The starting design is a 120-residue nanobody that sits against a bacterial DUF2442 domain-containing protein, using all three CDRs and part of its framework.

Target sequence: MNPRVITVEATNNHFLKLSFDNDEIKLFDASPFLDKGIFKELQDYNYFKQVSVAFGSVEWPNEQDFSYDTLYLLSKTLA

Starting nanobody: EVQLVESGGGLVKPGGSLRLSCAASGFISSILATAWFRQAPGKEREFVSAILWNGTLFYADSVKGRFTISRDNAKNSLYLQMNSLRAEDTAVYYCAAITSDGYRGDFRYWGQGTLVTVSS

Modelled complex:
Amino acid sequence: MNPRVITVEATNNHFLKLSFDNDEIKLFDASPFLDKGIFKELQDYNYFKQVSVAFGSVEWPNEQDFSYDTLYLLSKTLA
Amino acid sequence: EVQLVESGGGLVKPGGSLRLSCAASGFISSILATAWFRQAPGKEREFVSAILWNGTLFYADSVKGRFTISRDNAKNSLYLQMNSLRAEDTAVYYCAAITSDGYRGDFRYWGQGTLVTVSS
């Protein structure tokens, strides 16, 4: 079972800086997801930065989210 | 809705190679990412590799340098080239996809799996 997100910060260029409950800090590049479907709304950076932690994952005000598995597996460790 | 079908599993000796395929059909234009997972008997399913629609690649540390993920957009197929196989690579391998047809970025669609056995 993958770690859960405990903090999120939107950073420049549609990246999320995530901390996880196993003490890892990872950087998730959301930009590849933003060209299709309901995720297009996230292209507006003022909306994108309204992301918040919700139940071990993240969500936006209009209920877009990524699963904690997606966030953990498709992130890179921050060096 | 997306359908995924894996193929290419089989019996191979340690140090050998095998290439897995995953054919995608249905609403494939909605695909944002495709990935390989595997599950050995009595263990949790584990991530192997992913390719995002823009070409970005991810590998689990346990397979990095030995496995290569790729795709063929003309055939709507995902591949996993597995080299230098070890006994611990024995598992059922699953193809999975994240799609844009909902509000959630999750691995929603899964194939039935293909068995890879690495044994002397």
């Amino acid at each position: 079972m993958n770690p859960r997100v405990i903090t999120v910060e939107a950073t420049n260029n549609h990246f999320l800086k995530l901390s996880f409950d196993n003490d890892e800090i990872k950087l998730f590049d959301a930009s590849p997801f933003l060209d299709k479907g309901i995720f297009k709304e996230l292209q507006d950076y003022n909306y994108f930065k309204q992301v918040s932690v919700a139940f071990g994952s993240v969500e936006w005000p209009n209920e877009q989210d990524f699963s904690y598995d997606t966030l953990y597996l498709l992130s890179k460790t921050l060096a | 809705e997306v359908q995924l079908v894996e193929s290419g599993g089989g019996l191979v000796k340690p140090g050998g190679s095998l290439r897995l395929s995953c054919a995608a059909s249905g609403f494939i234009s909605s695909i944002l990412a495709t990935a390989w997972f595997r599950q050995a008997p009595g263990k949790e399913r584990e991530f192997v590799s992913a390719i995002l629609w823009n070409g970005t690649l991810f590998y689990a540390d346990s397979v990095k340098g030995r496995f290569t993920i790729s795709r063929d957009n003309a055939k709507n197929s995902l591949y996993l080239q597995m080299n230098s196989l070890r006994a611990e690579d024995t598992a059922v391998y699953y193809c999975a996809a994240i799609t844009s047809d909902g509000y959630r970025g999750d691995f929603r669609y899964w194939g039935q799996g293909t068995l890879v056995t690495v044994s002397s």

Numbering is sequential along each chain, with no antibody scheme. CDR1 and CDR2 gather around target P32, F33 and K36, while binder F37, F47 and F58 cover the target's L73 to K76 stretch. CDR3 runs beside a target strand and the adjoining loop, making backbone hydrogen bonds with target D65 and S67. All structures and binding effects here are computed, with a model's score for the interface standing in for measurement.

## Step 1: F58->T

Binder F58, in CDR2, lies against target L74, S75 and K76, where a helix ends. Replacing it with threonine is a predicted loss. T58 only grazes target L73, and binder L52 loses contact with target F33. Threonine is probably too short to cover the same patch.

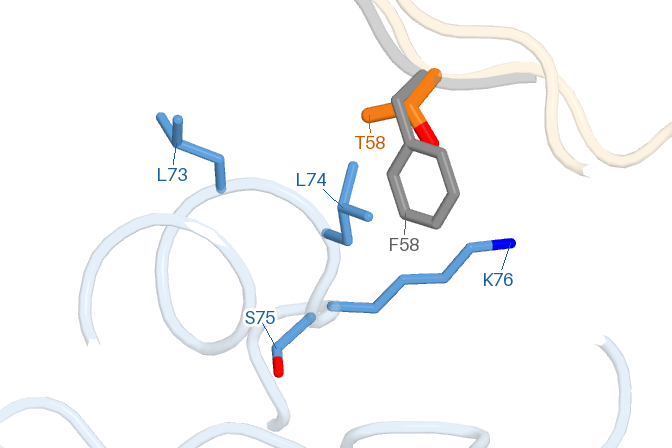
F58->T beside target L73, L74, S75 and K76, with the old side chain gray, the new one orange and target residues blue. Only one of the repeated predictions is pictured each time, with dashes for its possible hydrogen bonds; the text counts only contacts that most of the models share.

## Step 2: F58->L + S100->L

Leucine replaces both the ring over target L74 to K76 and the CDR3 serine resting on target K36. The pair is expected to be a far weaker binder than the start. No reliable pose emerges, so there are no contacts to interpret, and neither mutation can be blamed alone.

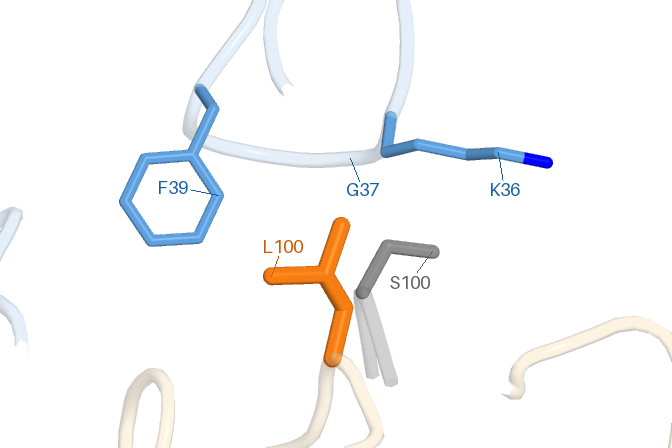
S100->L with target K36, G37 and F39.

## Step 3: A50->N + S100->Y

Binder A50, in CDR2, just brushes target L74, while S100 leans on target K36. Enlarging both gives a large predicted loss, and the nanobody cannot be placed with confidence. Crowding at either site is plausible, but remains a guess.

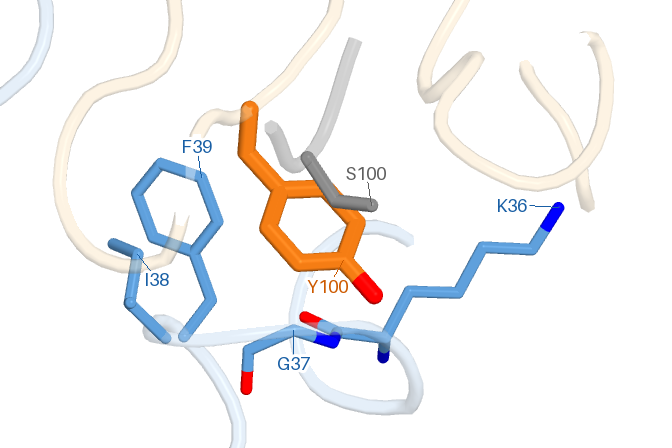
S100->Y, with the variant laid onto the earlier design's pose, near target K36, G37, I38 and F39.

## Step 4: D106->E

In CDR3, D106 makes only marginal contact with target S67 and T70. Glutamate leaves predicted binding about the same and is not kept. Its contacts are just as marginal, so an extra methylene with the same charge appears to add little.

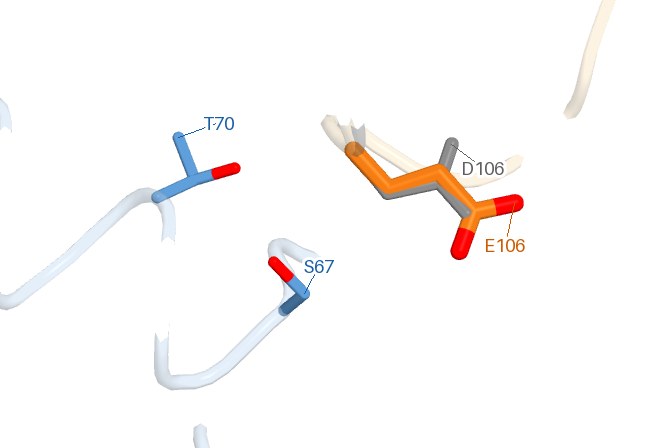
D106->E next to target S67 and T70.

## Step 5: R104->K

Binder R104 lies along target D65 and S67 and forms a salt bridge with that aspartate. By the score, lysine is level with the start. K104 keeps the packing but loses the salt bridge, which suggests that this ion pair contributes little.

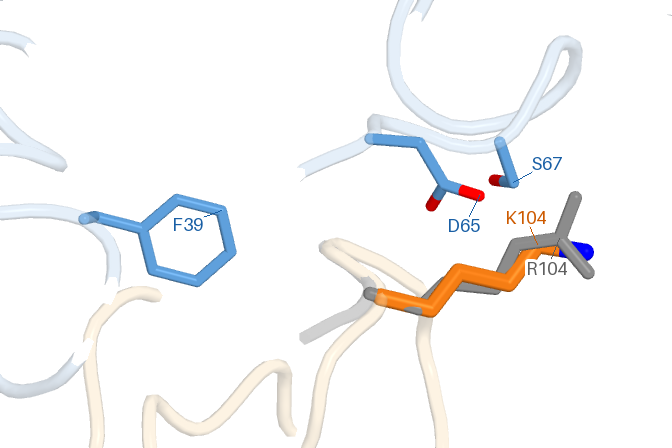
R104->K with target F39, D65 and S67.

## Step 6: S100->G + F107->R

Both positions are in CDR3: S100 contacts target K36, and F107 skims target T70, L73 and L74. Together the mutations are predicted to diminish binding sharply. No dependable pose is found. Glycine may loosen the loop, or arginine may bring charge too near a hydrophobic patch, but this step cannot separate the two.

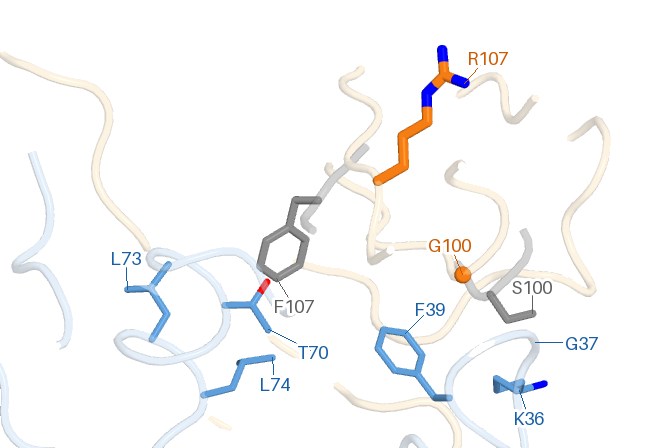
S100->G + F107->R among target K36, G37, F39, T70, L73 and L74.

## Step 7: S100->W

Here the serine against target K36 changes alone. Tryptophan is expected to hurt. W100 reaches target G37 as well as K36, and binder D106 gains packing and a hydrogen bond with target S67, but the backbone of binder I31 loses its hydrogen bond to target K36. The bulky ring may disturb how CDR1 holds that lysine, outweighing the added contacts.

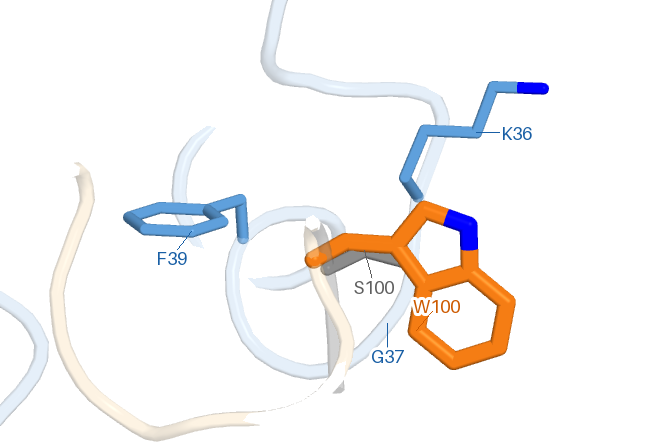
S100->W beside target K36, G37 and F39.

## Step 8: S29->R

In CDR1, S29 hydrogen-bonds to target K36 through its backbone. Arginine makes no appreciable difference to predicted binding. The bond survives, and since it uses the main chain, the side chain probably matters little.

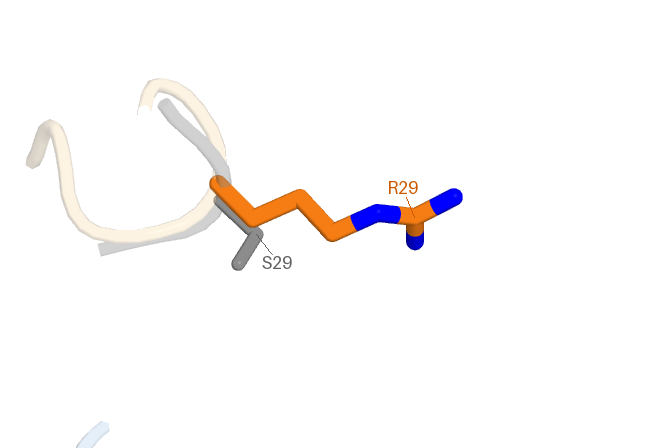
S29->R, with no target residue near enough to draw.

## Step 9: L32->Y + L52->S

Binder L32 (CDR1) nestles against target F33, K36 and F39, and binder L52 (CDR2) against target P32, F33 and L74. The double mutant is inferior by the score.

Y32 keeps its packing and adds a hydrogen bond to the target K36 backbone, but S52 hardly reaches target P32. Binder F58 and S100 lose contact with target K76 and K36, respectively. Binder D106 gains a hydrogen bond to target S67 but sits near the like charge of target D69. Lost hydrophobic packing is a reasonable explanation, though neither mutation is tested alone.

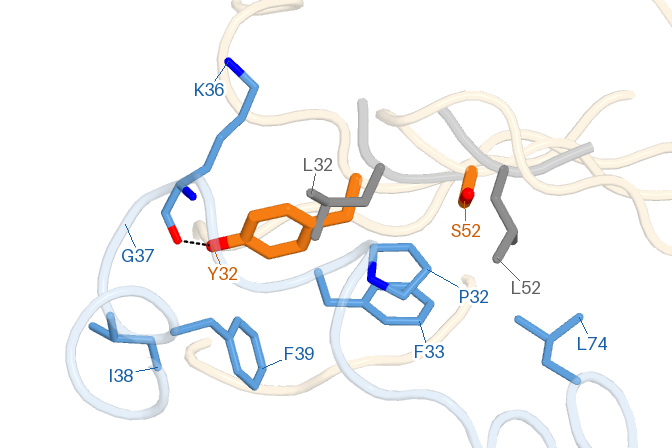
L32->Y + L52->S with target residues including P32, F33, K36, F39 and L74.

## Step 10: L57->Y

L57, in CDR2, has only a glancing contact with target K76. Tyrosine is predicted to be neutral, so the start remains the best design so far. Y57 finds no stable partner and probably lies outside the useful interface. A new contact between binder W53 and target D35 brings no evident benefit.

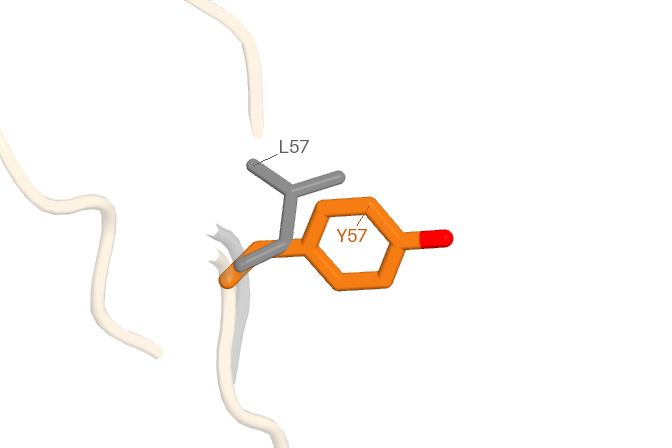
L57->Y, with no target residue within drawing distance.

## Step 11: W53->Q

The CDR2 tryptophan rests on target K36, in a loop. Glutamine is predicted to boost binding, and this becomes the best design so far.

Q53 packs against target P32 and hydrogen-bonds to its backbone, as well as to target D35 and K36. A flexible amide that both donates and accepts hydrogen bonds likely suits this polar spot better than an indole does. The predicted gain comes even though binder Y103 loses its backbone hydrogen bond with target D65.

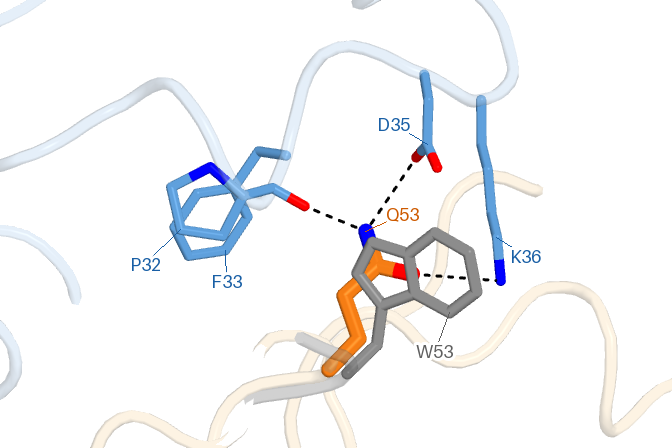
W53->Q beside target P32, F33, D35 and K36.

## Step 12: R104->S + D106->E

With Q53 in place, two CDR3 residues change: R104, salt-bridged to target D65 and lying against target S67, and D106, at the fringe of target S67 and T70. The result is a predicted gain, and both mutations carry forward.

S104 hydrogen-bonds to target D65, while E106 stays peripheral. A short hydroxyl side chain may engage the aspartate at less cost in flexibility than arginine. Because D106->E alone is neutral in step 4, serine is the likelier contributor, although that comparison lacks Q53.

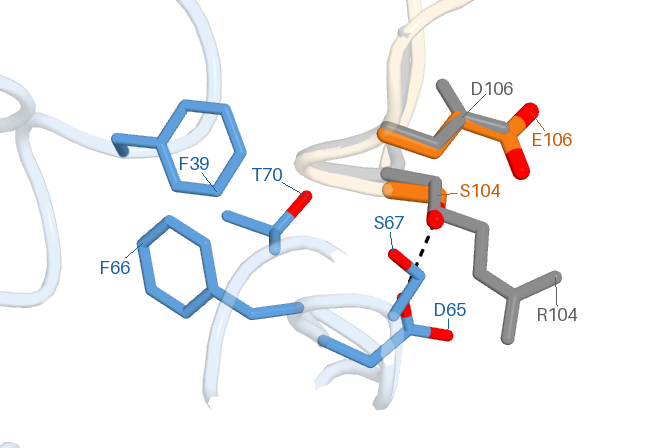
R104->S + D106->E with target F39, D65, F66, S67 and T70.

## Step 13: S30->E + N54->E

Binder S30 (CDR1) lightly touches target K36, and binder N54 (CDR2) sits on target P32. Predicted binding holds steady, and the pair is set aside. Both glutamates simply repeat the old contacts. No salt bridge to target K36 appears, so a nearby opposite charge does not seem to be enough.

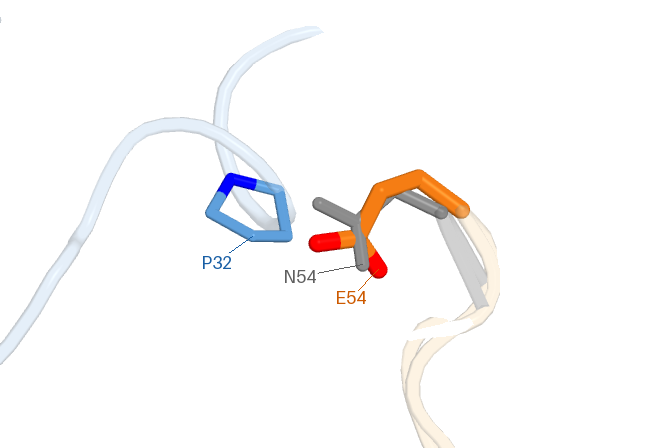
N54->E against target P32.

## Step 14: A50->G

The methyl group of binder A50 only just reaches target L74. Removing it is expected to make a weaker binder than the best design so far. G50 has no lasting target contact, and binder F47 now meets target L74. These contacts hardly explain the result; glycine may leave a cavity or make the base of CDR2 too flexible.

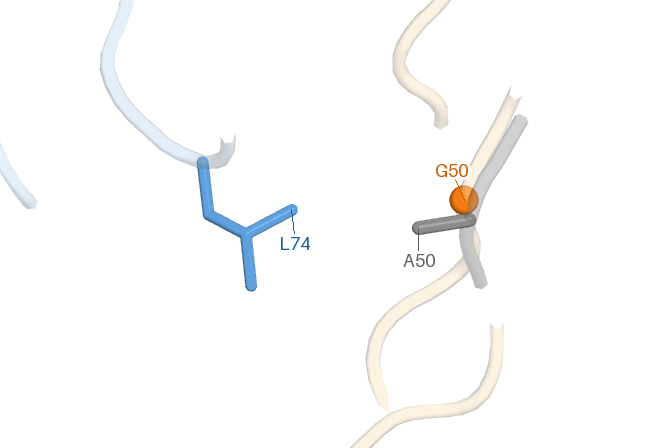
A50->G near target L74.

## Step 15: G105->A

G105, in CDR3, pairs its backbone with those of target D65 and S67 and also hydrogen-bonds to target T70. Alanine is superior by the score and joins the best design so far.

A105 preserves those bonds and adds packing against target F39 and F66. Binder S100 also reaches target F39, while binder Q53 loses its packing against target P32. The methyl probably fills a small aromatic-lined space, and it may steady the loop as well.

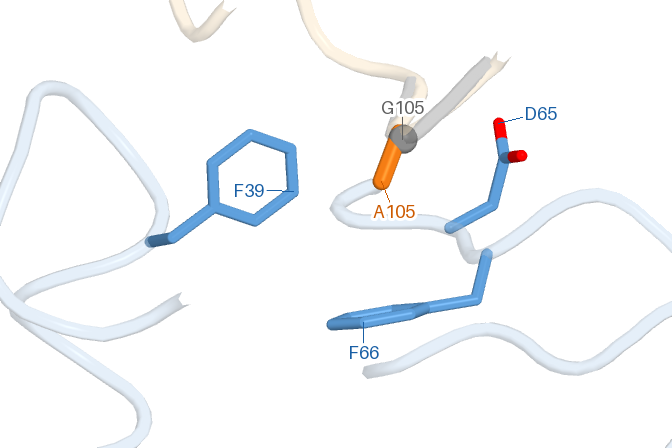
G105->A with target F39, D65 and F66.

## Step 16: E106->Y

Binder E106 sits at the edge of contact with target S67 and T70. Tyrosine is expected neither to help nor to hurt, so glutamate stays. The ring engages the same residues just as faintly, consistent with a tolerant position at the rim.

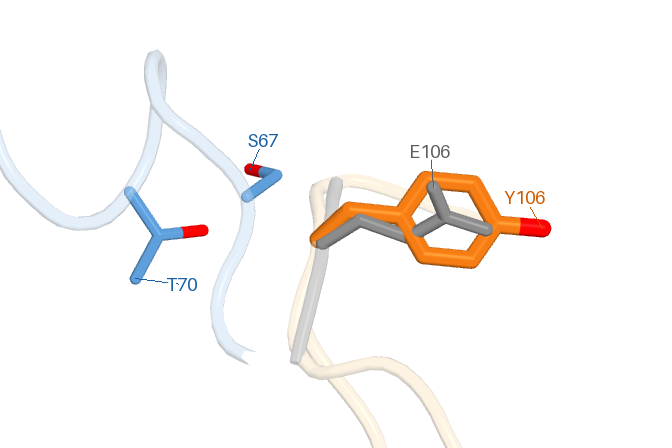
E106->Y next to target S67 and T70.

## Step 17: S30->H + F58->W

Binder S30 grazes target K36, and binder F58 covers target L74, S75 and K76. By the score, the pair roughly ties with the best design so far, and it is not adopted.

H30 remains marginal, and W58 covers the same patch as phenylalanine. Hydrogen bonds are lost from binder I31 to target K36, and from binder Q53 to target P32 and D35. A larger aromatic seems acceptable at position 58, though opposing effects could be cancelling.

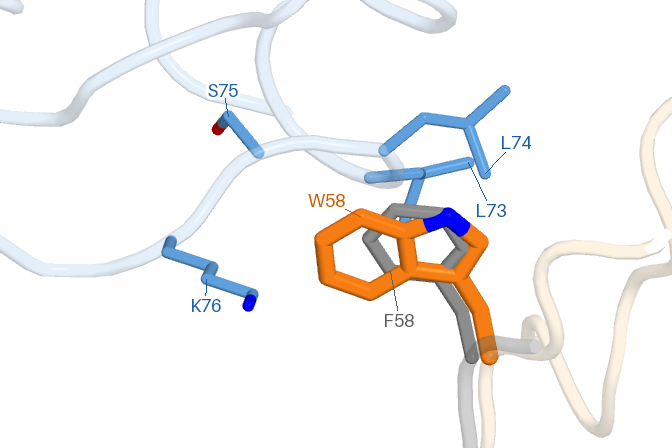
F58->W beside target L73, L74, S75 and K76.

## The resulting design

The overall best comes from step 15 and carries W53->Q + R104->S + G105->A + D106->E. It is expected to be a far stronger binder than the start. Its interface is modelled with confidence and again includes the backbone bond between binder Y103 and target D65.

Final nanobody: EVQLVESGGGLVKPGGSLRLSCAASGFISSILATAWFRQAPGKEREFVSAILQNGTLFYADSVKGRFTISRDNAKNSLYLQMNSLRAEDTAVYYCAAITSDGYSAEFRYWGQGTLVTVSS

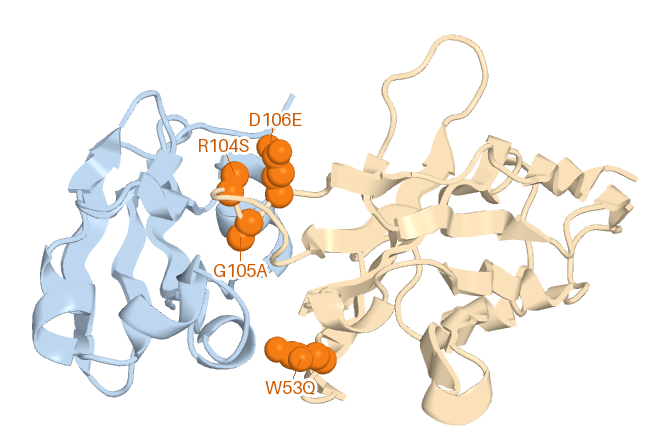
The whole final complex, with the target pale blue, the binder pale orange and side chains that differ from the start as orange spheres.

## What this target wants

The predictions favor a CDR3 that pairs its backbone with target D65 and S67 and carries small side chains there: alanine at binder 105 to meet target F39 and F66, and serine at 104, favored alongside E106, to hydrogen-bond with target D65. A salt bridge to that aspartate appears dispensable. Near target P32, D35 and K36, they favor glutamine over tryptophan at binder 53, with the CDR1 backbone also holding the lysine.

Hydrophobic packing carries much of the remaining modelled interface. Binder L32, L52 and I98 surround target F33, framework F37 and F47 cover target L73, and an aromatic at binder 58 spans target L74 to K76. Binder positions 29, 30, 54, 57 and 106 tolerate the mutations tried, with no predicted benefit of their own demonstrated.

The predictions argue against threonine at binder 58, glycine at 50 and tryptophan at 100. Every variant that replaces S100 is a predicted loss, although only the tryptophan is tested alone, so serine is the safer choice. F58->L, A50->N, F107->R, L32->Y and L52->S also deserve caution, bearing in mind that the evidence against each comes only from paired mutations.